Substitutions in a minibinder against a DUF3168 domain-containing protein

The binder covers a patch of the DUF3168 domain-containing protein where a largely hydrophobic loop lies beside the polar and charged side chains of several strands. All structures and outcomes here are computed, with no affinity measurements behind them.

Target sequence: MNASQIIYDKLAQFVDGKCYPLFIPKNTPNKPPYIVYQIISTEPDNSLYGITGHEWTNVQIDVYCQDYDDCLALSYQVVNELDRIKPSIYHGMQYVYDKESGLFRAIIEYGFWQTLSMN

Starting binder, 63 residues: QSLAEYLAGFSAEDIRDNMRRFVRSGSPVSPMNLRIVRRVLERHHPDAAEPIMAFYRRLRAAQ

The two are predicted to dock like this:
Amino acid sequence: MNASQIIYDKLAQFVDGKCYPLFIPKNTPNKPPYIVYQIISTEPDNSLYGITGHEWTNVQIDVYCQDYDDCLALSYQVVNELDRIKPSIYHGMQYVYDKESGLFRAIIEYGFWQTLSMN
Amino acid sequence: QSLAEYLAGFSAEDIRDNMRRFVRSGSPVSPMNLRIVRRVLERHHPDAAEPIMAFYRRLRAAQ
């Protein structure tokens, strides 16, 4: 299971499936709340003898809500769920009012360790 | 489904609008994901690929 699928599988439950990798589809009704995420980077764990099959993934998760209190509550649900991935690091969160969308937005930065599927 | 497969279903206009959203929100598309977006555009929307990438670069430069 890749990192993008792990994020979707954990977070889609909070937003009735409105959890999108990178871009939001135009023909999908996108009433808040919804989540948009992007995998920022992956850092492979390498040895002198090649790859170990493990990597560190950094992700940005944007939570969009109509009001501030819902955005705060949902953002903590997201962090709590991601914290179940071990090992992991919660890097931080920023709250903004996004004038372009007219929504409150939480910007969450998270990192986690993952073992790649090897054949 | 890979990100490239997901994005292959987007029209060129949808990709352009999403790229504008990223710039105006203050959250740039990561370099890794930008390479994927360019590849999808070149494969599925070849006439629009350079115009859209140039559009994104102009919006970034105006920030």

The binder's first two helices meet the target's P21 to K26 stretch, gathering around its F23. The end of helix 2, the following loop and helix 3 reach the target's Q38 to I40, Q60, E100 and R105. Each variant is compared with the baseline, the best design so far, which at first is the starting binder.

1. What does F10W do in the loop after the binder's first helix? Result: it is predicted to impair binding. Tryptophan lies against the target's F23, I24 and P25, as phenylalanine does, but the surroundings shift. Binder V29 and S30 gain contacts, while binder E13, I15 and N33 lose theirs with target K26, F23 and L22, respectively. The larger ring may be hard to accommodate.

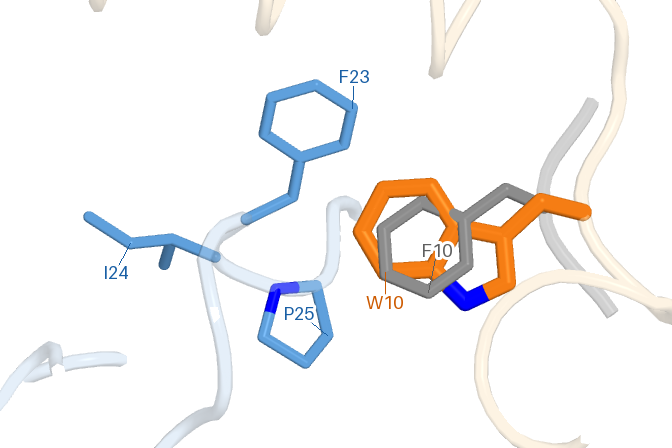
F10W beside target F23, I24 and P25, with the old side chain in gray, the new one in orange and target residues in blue. Here and below, any dashes link polar atoms that lie close in one sampled model; the text follows the consensus of the predictions, so the two can differ.

2. How does S27T fare in the loop after helix 2? Result: the calculation rates it neutral, and the baseline stays. Threonine retains a hydroxyl and makes the same hydrogen bonds as serine, to the target's Q60 and R105. In this setting there seems to be room for the extra methyl group.

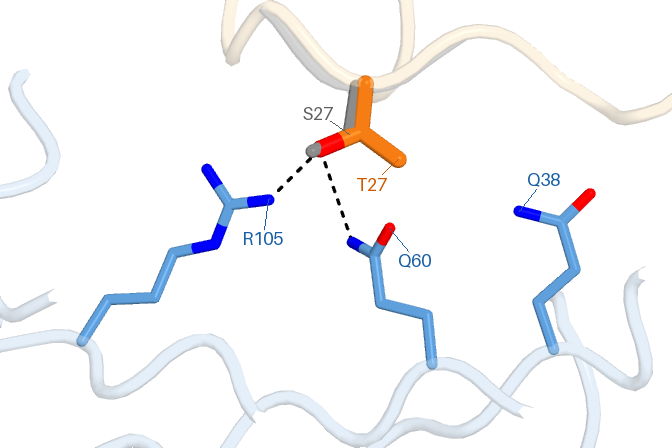
S27T with target Q38, Q60 and R105.

3. What follows from N33L in helix 3? Result: the modelled interface deteriorates sharply. Asparagine rests against target L22 and hydrogen-bonds to target Q38 and the backbone of I39. Leucine is similar in size but cannot make those bonds, which probably matters. The variant has no reliable bound arrangement, so its new contacts cannot be described.

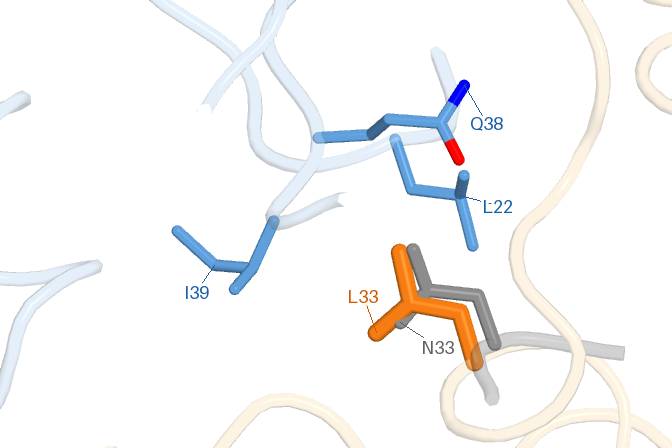
N33L with target L22, Q38 and I39.

4. Does R24Q, in helix 2, make a difference? Result: it is predicted to be harmless, without displacing the baseline. Arginine forms a salt bridge with the target's E100, whereas the shorter, uncharged glutamine only grazes that residue. The bridge apparently contributes little, as often happens when charges can also be satisfied by water.

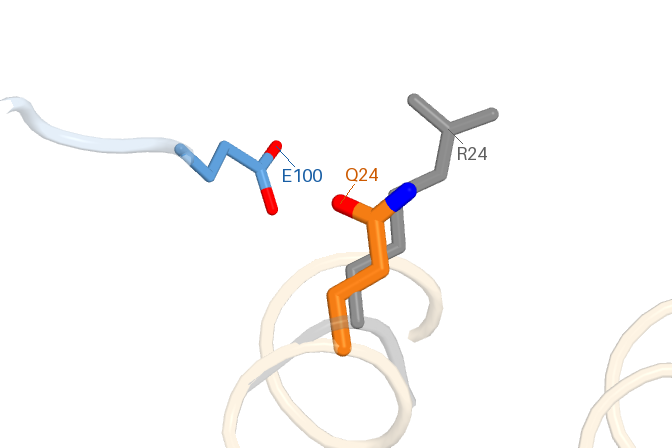
R24Q with target E100.

5. What about E13D, early in helix 2? Result: predicted binding is essentially unchanged, so the baseline stands. Glutamate pairs with the target's K26, but aspartate, one carbon shorter, makes no lasting contact with the target. Binder R24 meanwhile settles against target E100. The K26 salt bridge also looks dispensable.

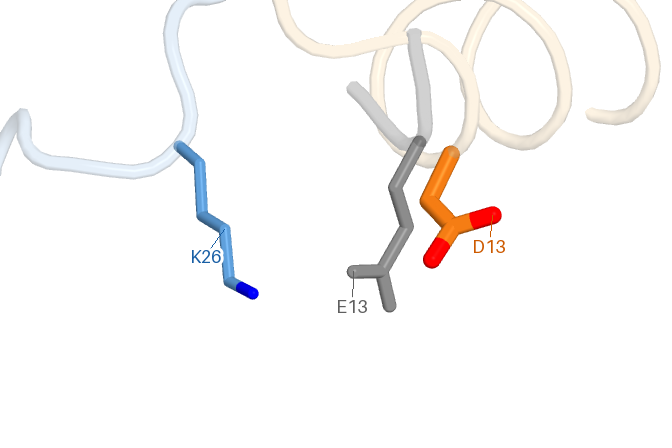
E13D with target K26.

6. How does the binder take S30A, just before helix 3? Result: it is predicted to improve binding and becomes the baseline. Alanine keeps the backbone hydrogen bond to target Q38 and the contact with target I40. Binder M32 now also meets I40, and binder Y6 and R24 gain contacts with target P25 and E100. A methyl group plausibly suits the hydrophobic I40 better than a hydroxyl does.

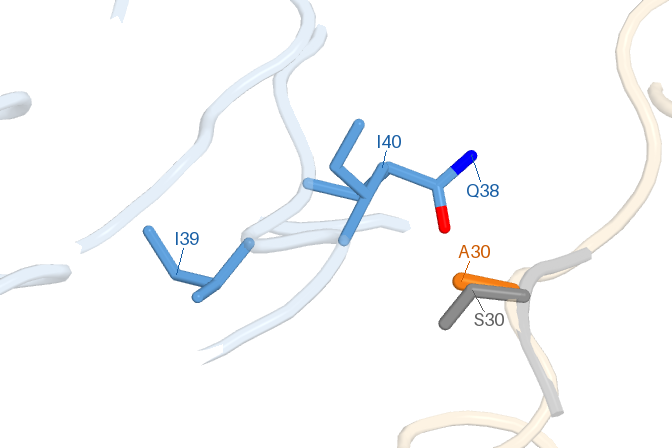
S30A with target Q38, I39 and I40.

7. What happens with F10H? Result: it is strongly disfavored by the calculation. Where phenylalanine spans the target's F23, I24 and P25, histidine reaches only F23. Binder Y6 also trades its contact with target P25 for one with F23. Histidine is aromatic but much more polar, which is likely a poor match for this oily surface.

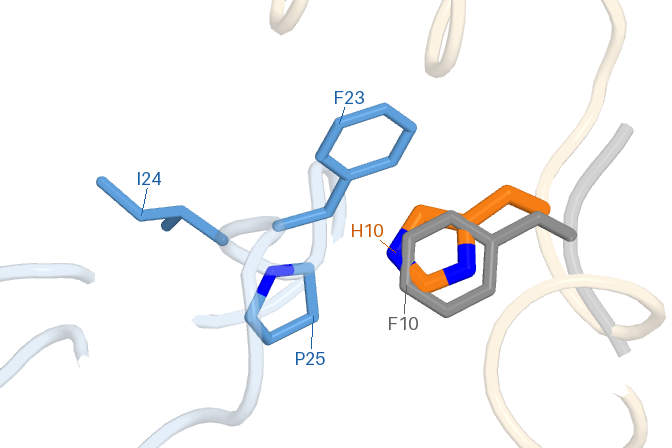
F10H with target F23, I24 and P25.

8. What is the effect of L3V in helix 1? Result: it is predicted to be harmful. Leucine nestles against the target's P21 and L22, while valine just brushes L22. Both side chains are hydrophobic, so lost reach is a reasonable explanation, perhaps compounded by valine's poorer fit in helices.

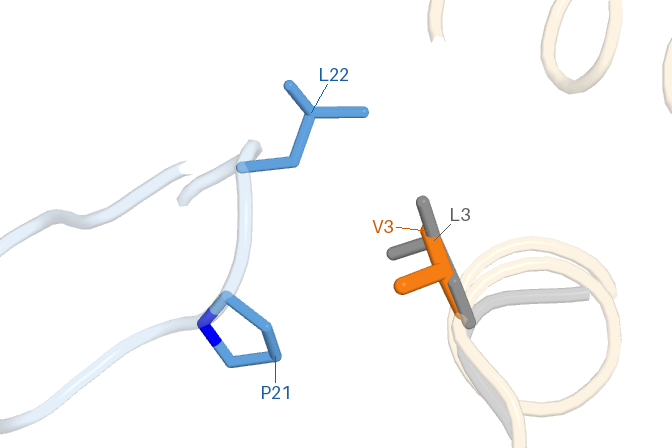
L3V with target P21 and L22.

9. How does F10D compare with the baseline? Result: it is predicted to impair binding severely. Phenylalanine's contacts with target F23, I24 and P25 shrink to a faint touch on F23, and binder Y6 leaves target P25. Aspartate offers little nonpolar surface, and placing its charge beside a hydrophobic loop is probably costly.

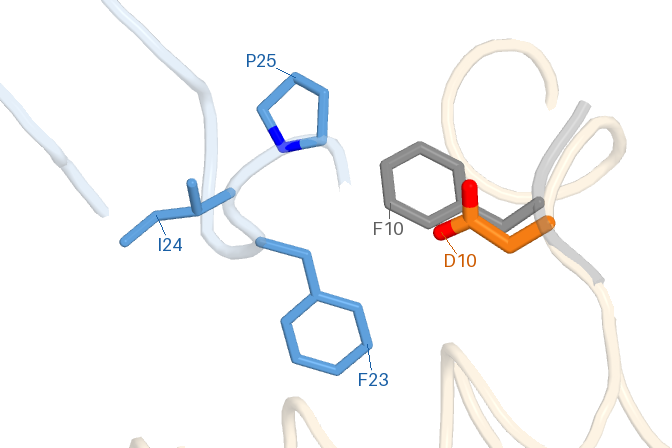
F10D with target F23, I24 and P25.

10. Does D14A in helix 2 change anything? Result: it is predicted to be neutral and is not carried forward. Alanine touches the target's K26 just as aspartate does, suggesting that the charge is unnecessary. Elsewhere, binder F22, R24 and S25 gain interactions with target Q38, E100 and R105, and binder Y6 loses target P25, with no clear net effect.

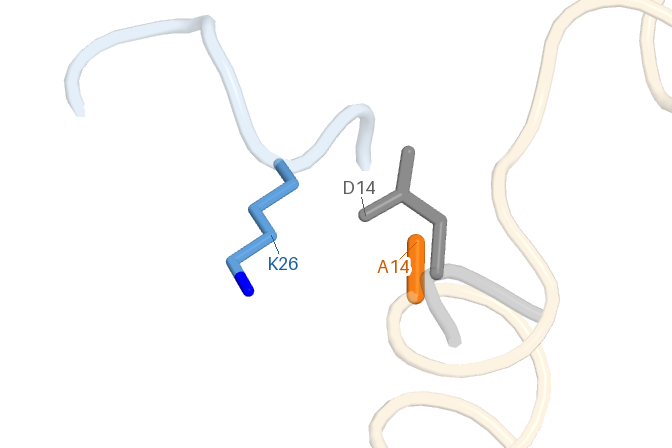
D14A with target K26.

11. What does Y6M do in helix 1? Result: it is predicted to be highly deleterious. Tyrosine lies against the target's P21 and P25 and hydrogen-bonds to the backbone of its F23. Methionine retains only the P21 contact. With neither a ring nor a hydroxyl, it presumably cannot hold the target loop in the same way.

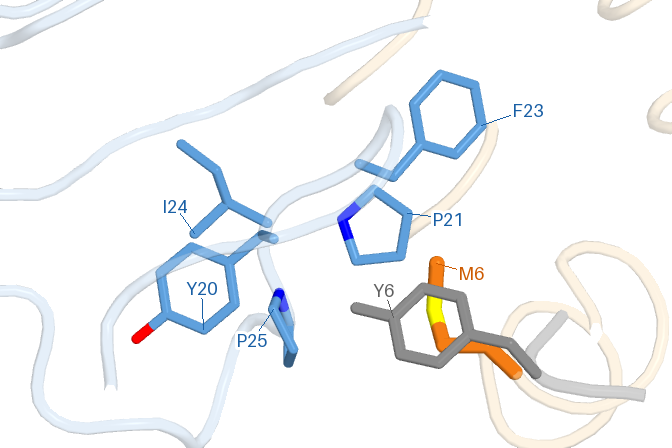
Y6M with target Y20, P21, F23, I24 and P25.

12. How does V29Y fare in the loop before helix 3? Result: the modelled interface deteriorates greatly. Valine touches target L22, and tyrosine extends to target F23 as well. However, binder P28 loses its backbone hydrogen bond to target Q38, and binder M32 and Y6 part from target I40 and P25. The bulky ring seems to gain its contact by displacing other parts of the binder.

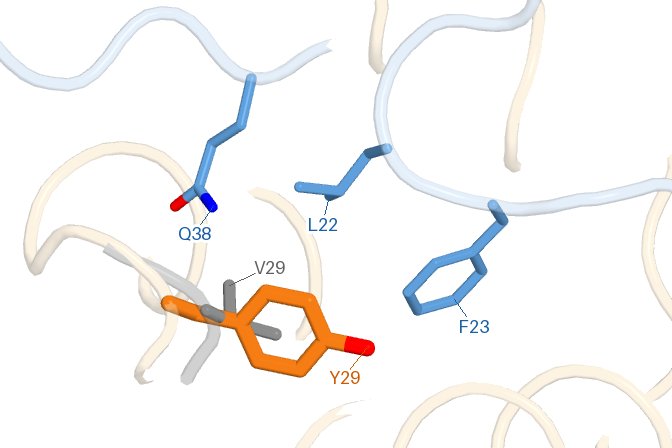
V29Y with target L22, F23 and Q38.

13. And Y6I? Result: the calculation disfavors it. Isoleucine stays against target P21 but gives up tyrosine's contact with P25 and its hydrogen bond to the F23 backbone. Binder R24 gains a salt bridge to target E100. Hydrophobicity alone again appears insufficient at position 6, though the contacts do not clearly explain why isoleucine costs less than methionine.

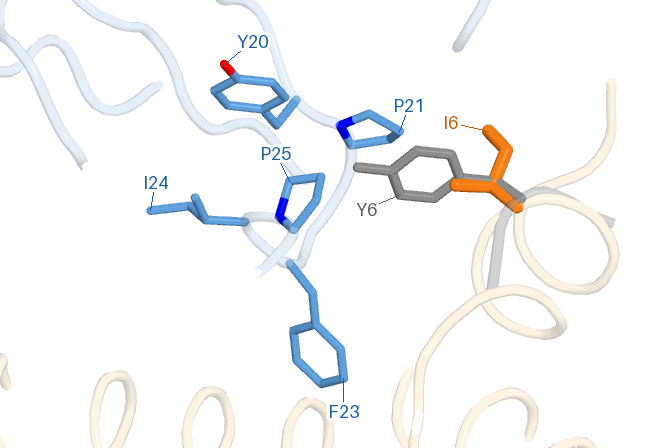
Y6I with target Y20, P21, F23, I24 and P25.

14. What comes of F10L? Result: it is predicted to be beneficial, and joins S30A in the baseline. Leucine keeps target F23 but drops phenylalanine's contacts with I24 and P25. Binder Y6 also loses target P25, while binder R24 forms a salt bridge to target E100. Histidine likewise reaches only F23, so contacts alone do not explain the gain. Taken together, the substitutions here suggest that a nonpolar side chain of moderate size fits best.

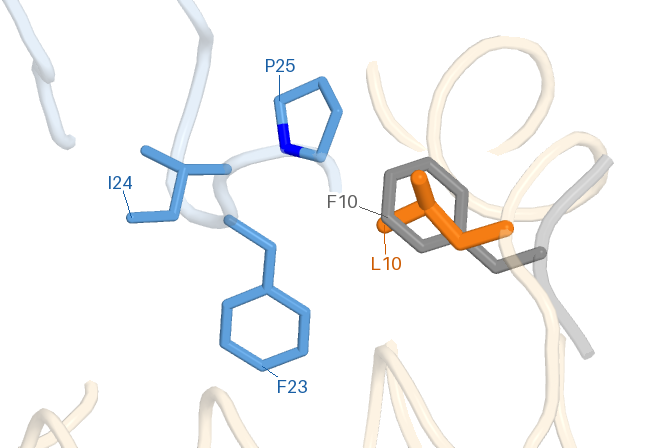
F10L with target F23, I24 and P25.

15. How does L3M perform? Result: it is predicted to be very harmful. Methionine meets the same target residues as leucine, P21 and L22, so the contacts offer no explanation. Since valine is also disfavored, the site may depend on leucine's particular combination of length and branching.

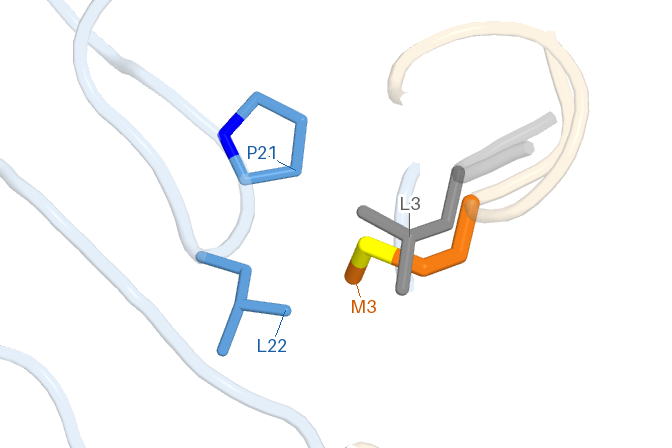
L3M with target P21 and L22.

16. What is the outcome of M32V in helix 3? Result: the calculation disfavors it heavily. Methionine lies along the target's strand at I39 and S41, whereas valine only skims I39 and I40. A new contact between binder L10 and target P25 does not compensate. Valine is probably too short to cover the strand.

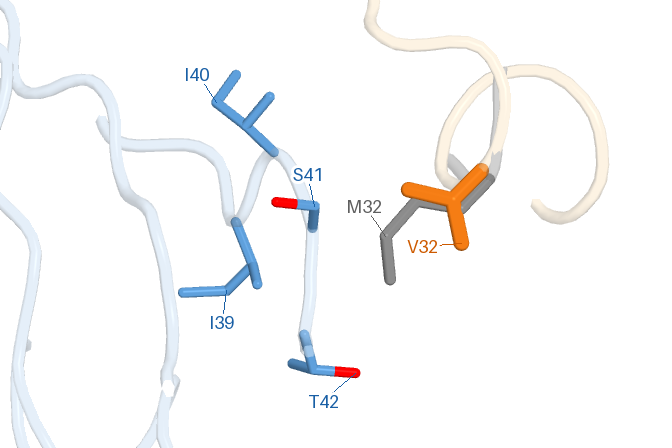
M32V with target I39, I40, S41 and T42.

17. What does S27T do now that the baseline carries S30A/F10L? Result: this time it is predicted to impair binding greatly. Serine and threonine both hydrogen-bond to target R105, and binder L10 and R21 even gain interactions with target P25 and Y64. These contacts do not account for the drop. The contrast with variant 2 suggests that tolerance of a substitution can depend on the rest of the design.

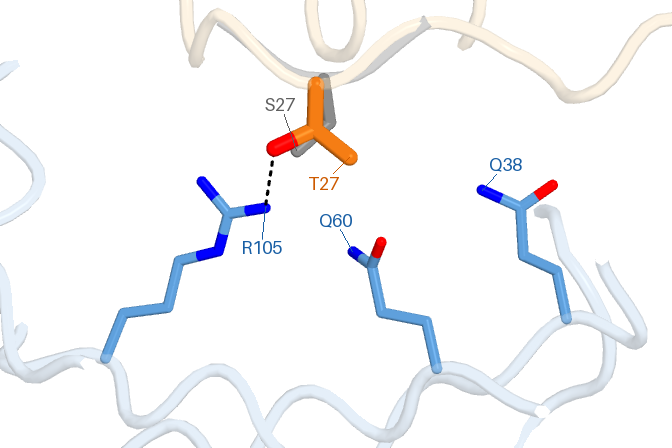
S27T on the S30A/F10L baseline, with target Q38, Q60 and R105.

18. What happens with F22R in the binder's helix 2? Result: the modelled interface improves, and the substitution enters the baseline. Arginine preserves phenylalanine's contacts with target L22 and F23, then adds hydrogen bonds to the target's L22 backbone and Q60 and a salt bridge to its D62. Binder R21, S25 and V29 also gain interactions with target Y34, D98 and F23. Arginine seems suited to this boundary, its hydrocarbon stem serving the loop and its charged tip reaching the polar strand.

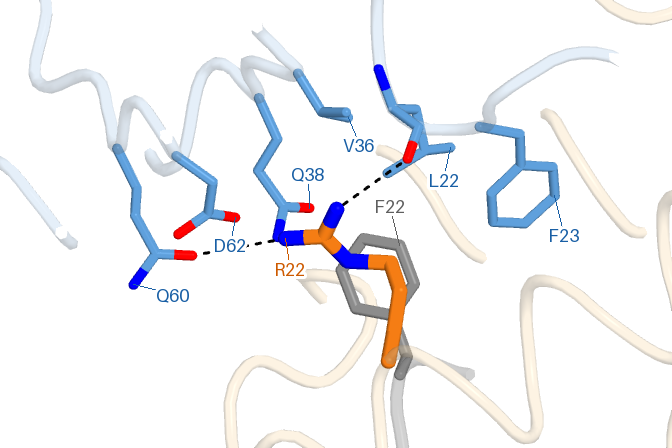
F22R with target L22, F23, V36, Q38, Q60 and D62.

19. How does V37A fare in helix 3? Result: it is predicted to be harmless but no advance, leaving the baseline in place. Valine touches target F23, while alanine has no persistent target contact, and binder R21 loses its hydrogen bond to target Y34. The other binder residues around F23 may cover it well enough.

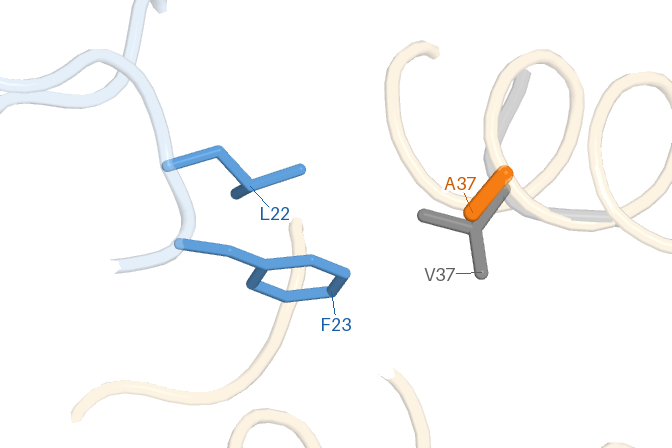
V37A with target L22 and F23.

The best design carries F10L/F22R/S30A. It is predicted to bind far better than the starting binder, and its interface is modelled with confidence.

Final binder: QSLAEYLAGLSAEDIRDNMRRRVRSGSPVAPMNLRIVRRVLERHHPDAAEPIMAFYRRLRAAQ

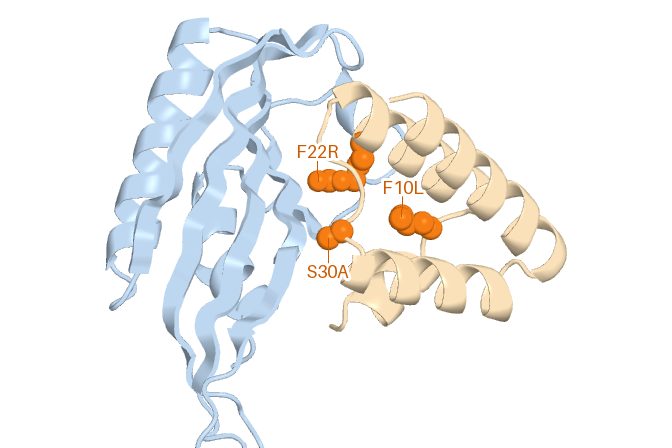
The final complex, with the target in pale blue, the binder in pale orange and side chains that differ from the start as orange spheres.

The predictions favor a close-fitting, mostly hydrophobic cover over the target's P21, L22 and F23. On the binder, that means leucine at 3, tyrosine at 6 with its hydrogen bond to the target backbone, and leucine at 10. Binder L7, I15, N18 and M19 also surround F23, though they are untested here. At position 22, arginine is favored, linking this patch to the target's Q60 and D62.

Along the target's Q38 to S41 strand, the calculations prefer alanine at binder position 30, a long methionine at 32 and a hydrogen-bonding asparagine at 33. Serine is the safer choice at 27, facing target Q60 and R105.

They argue against polar or oversized side chains at binder position 10, a bulky ring at 29, valine at 3 or 32, methionine at 3, and nonpolar replacements for Y6 or N33. The charges at binder positions 13, 14 and 24 and the valine at 37 appear less important, as each can be changed individually with little predicted effect.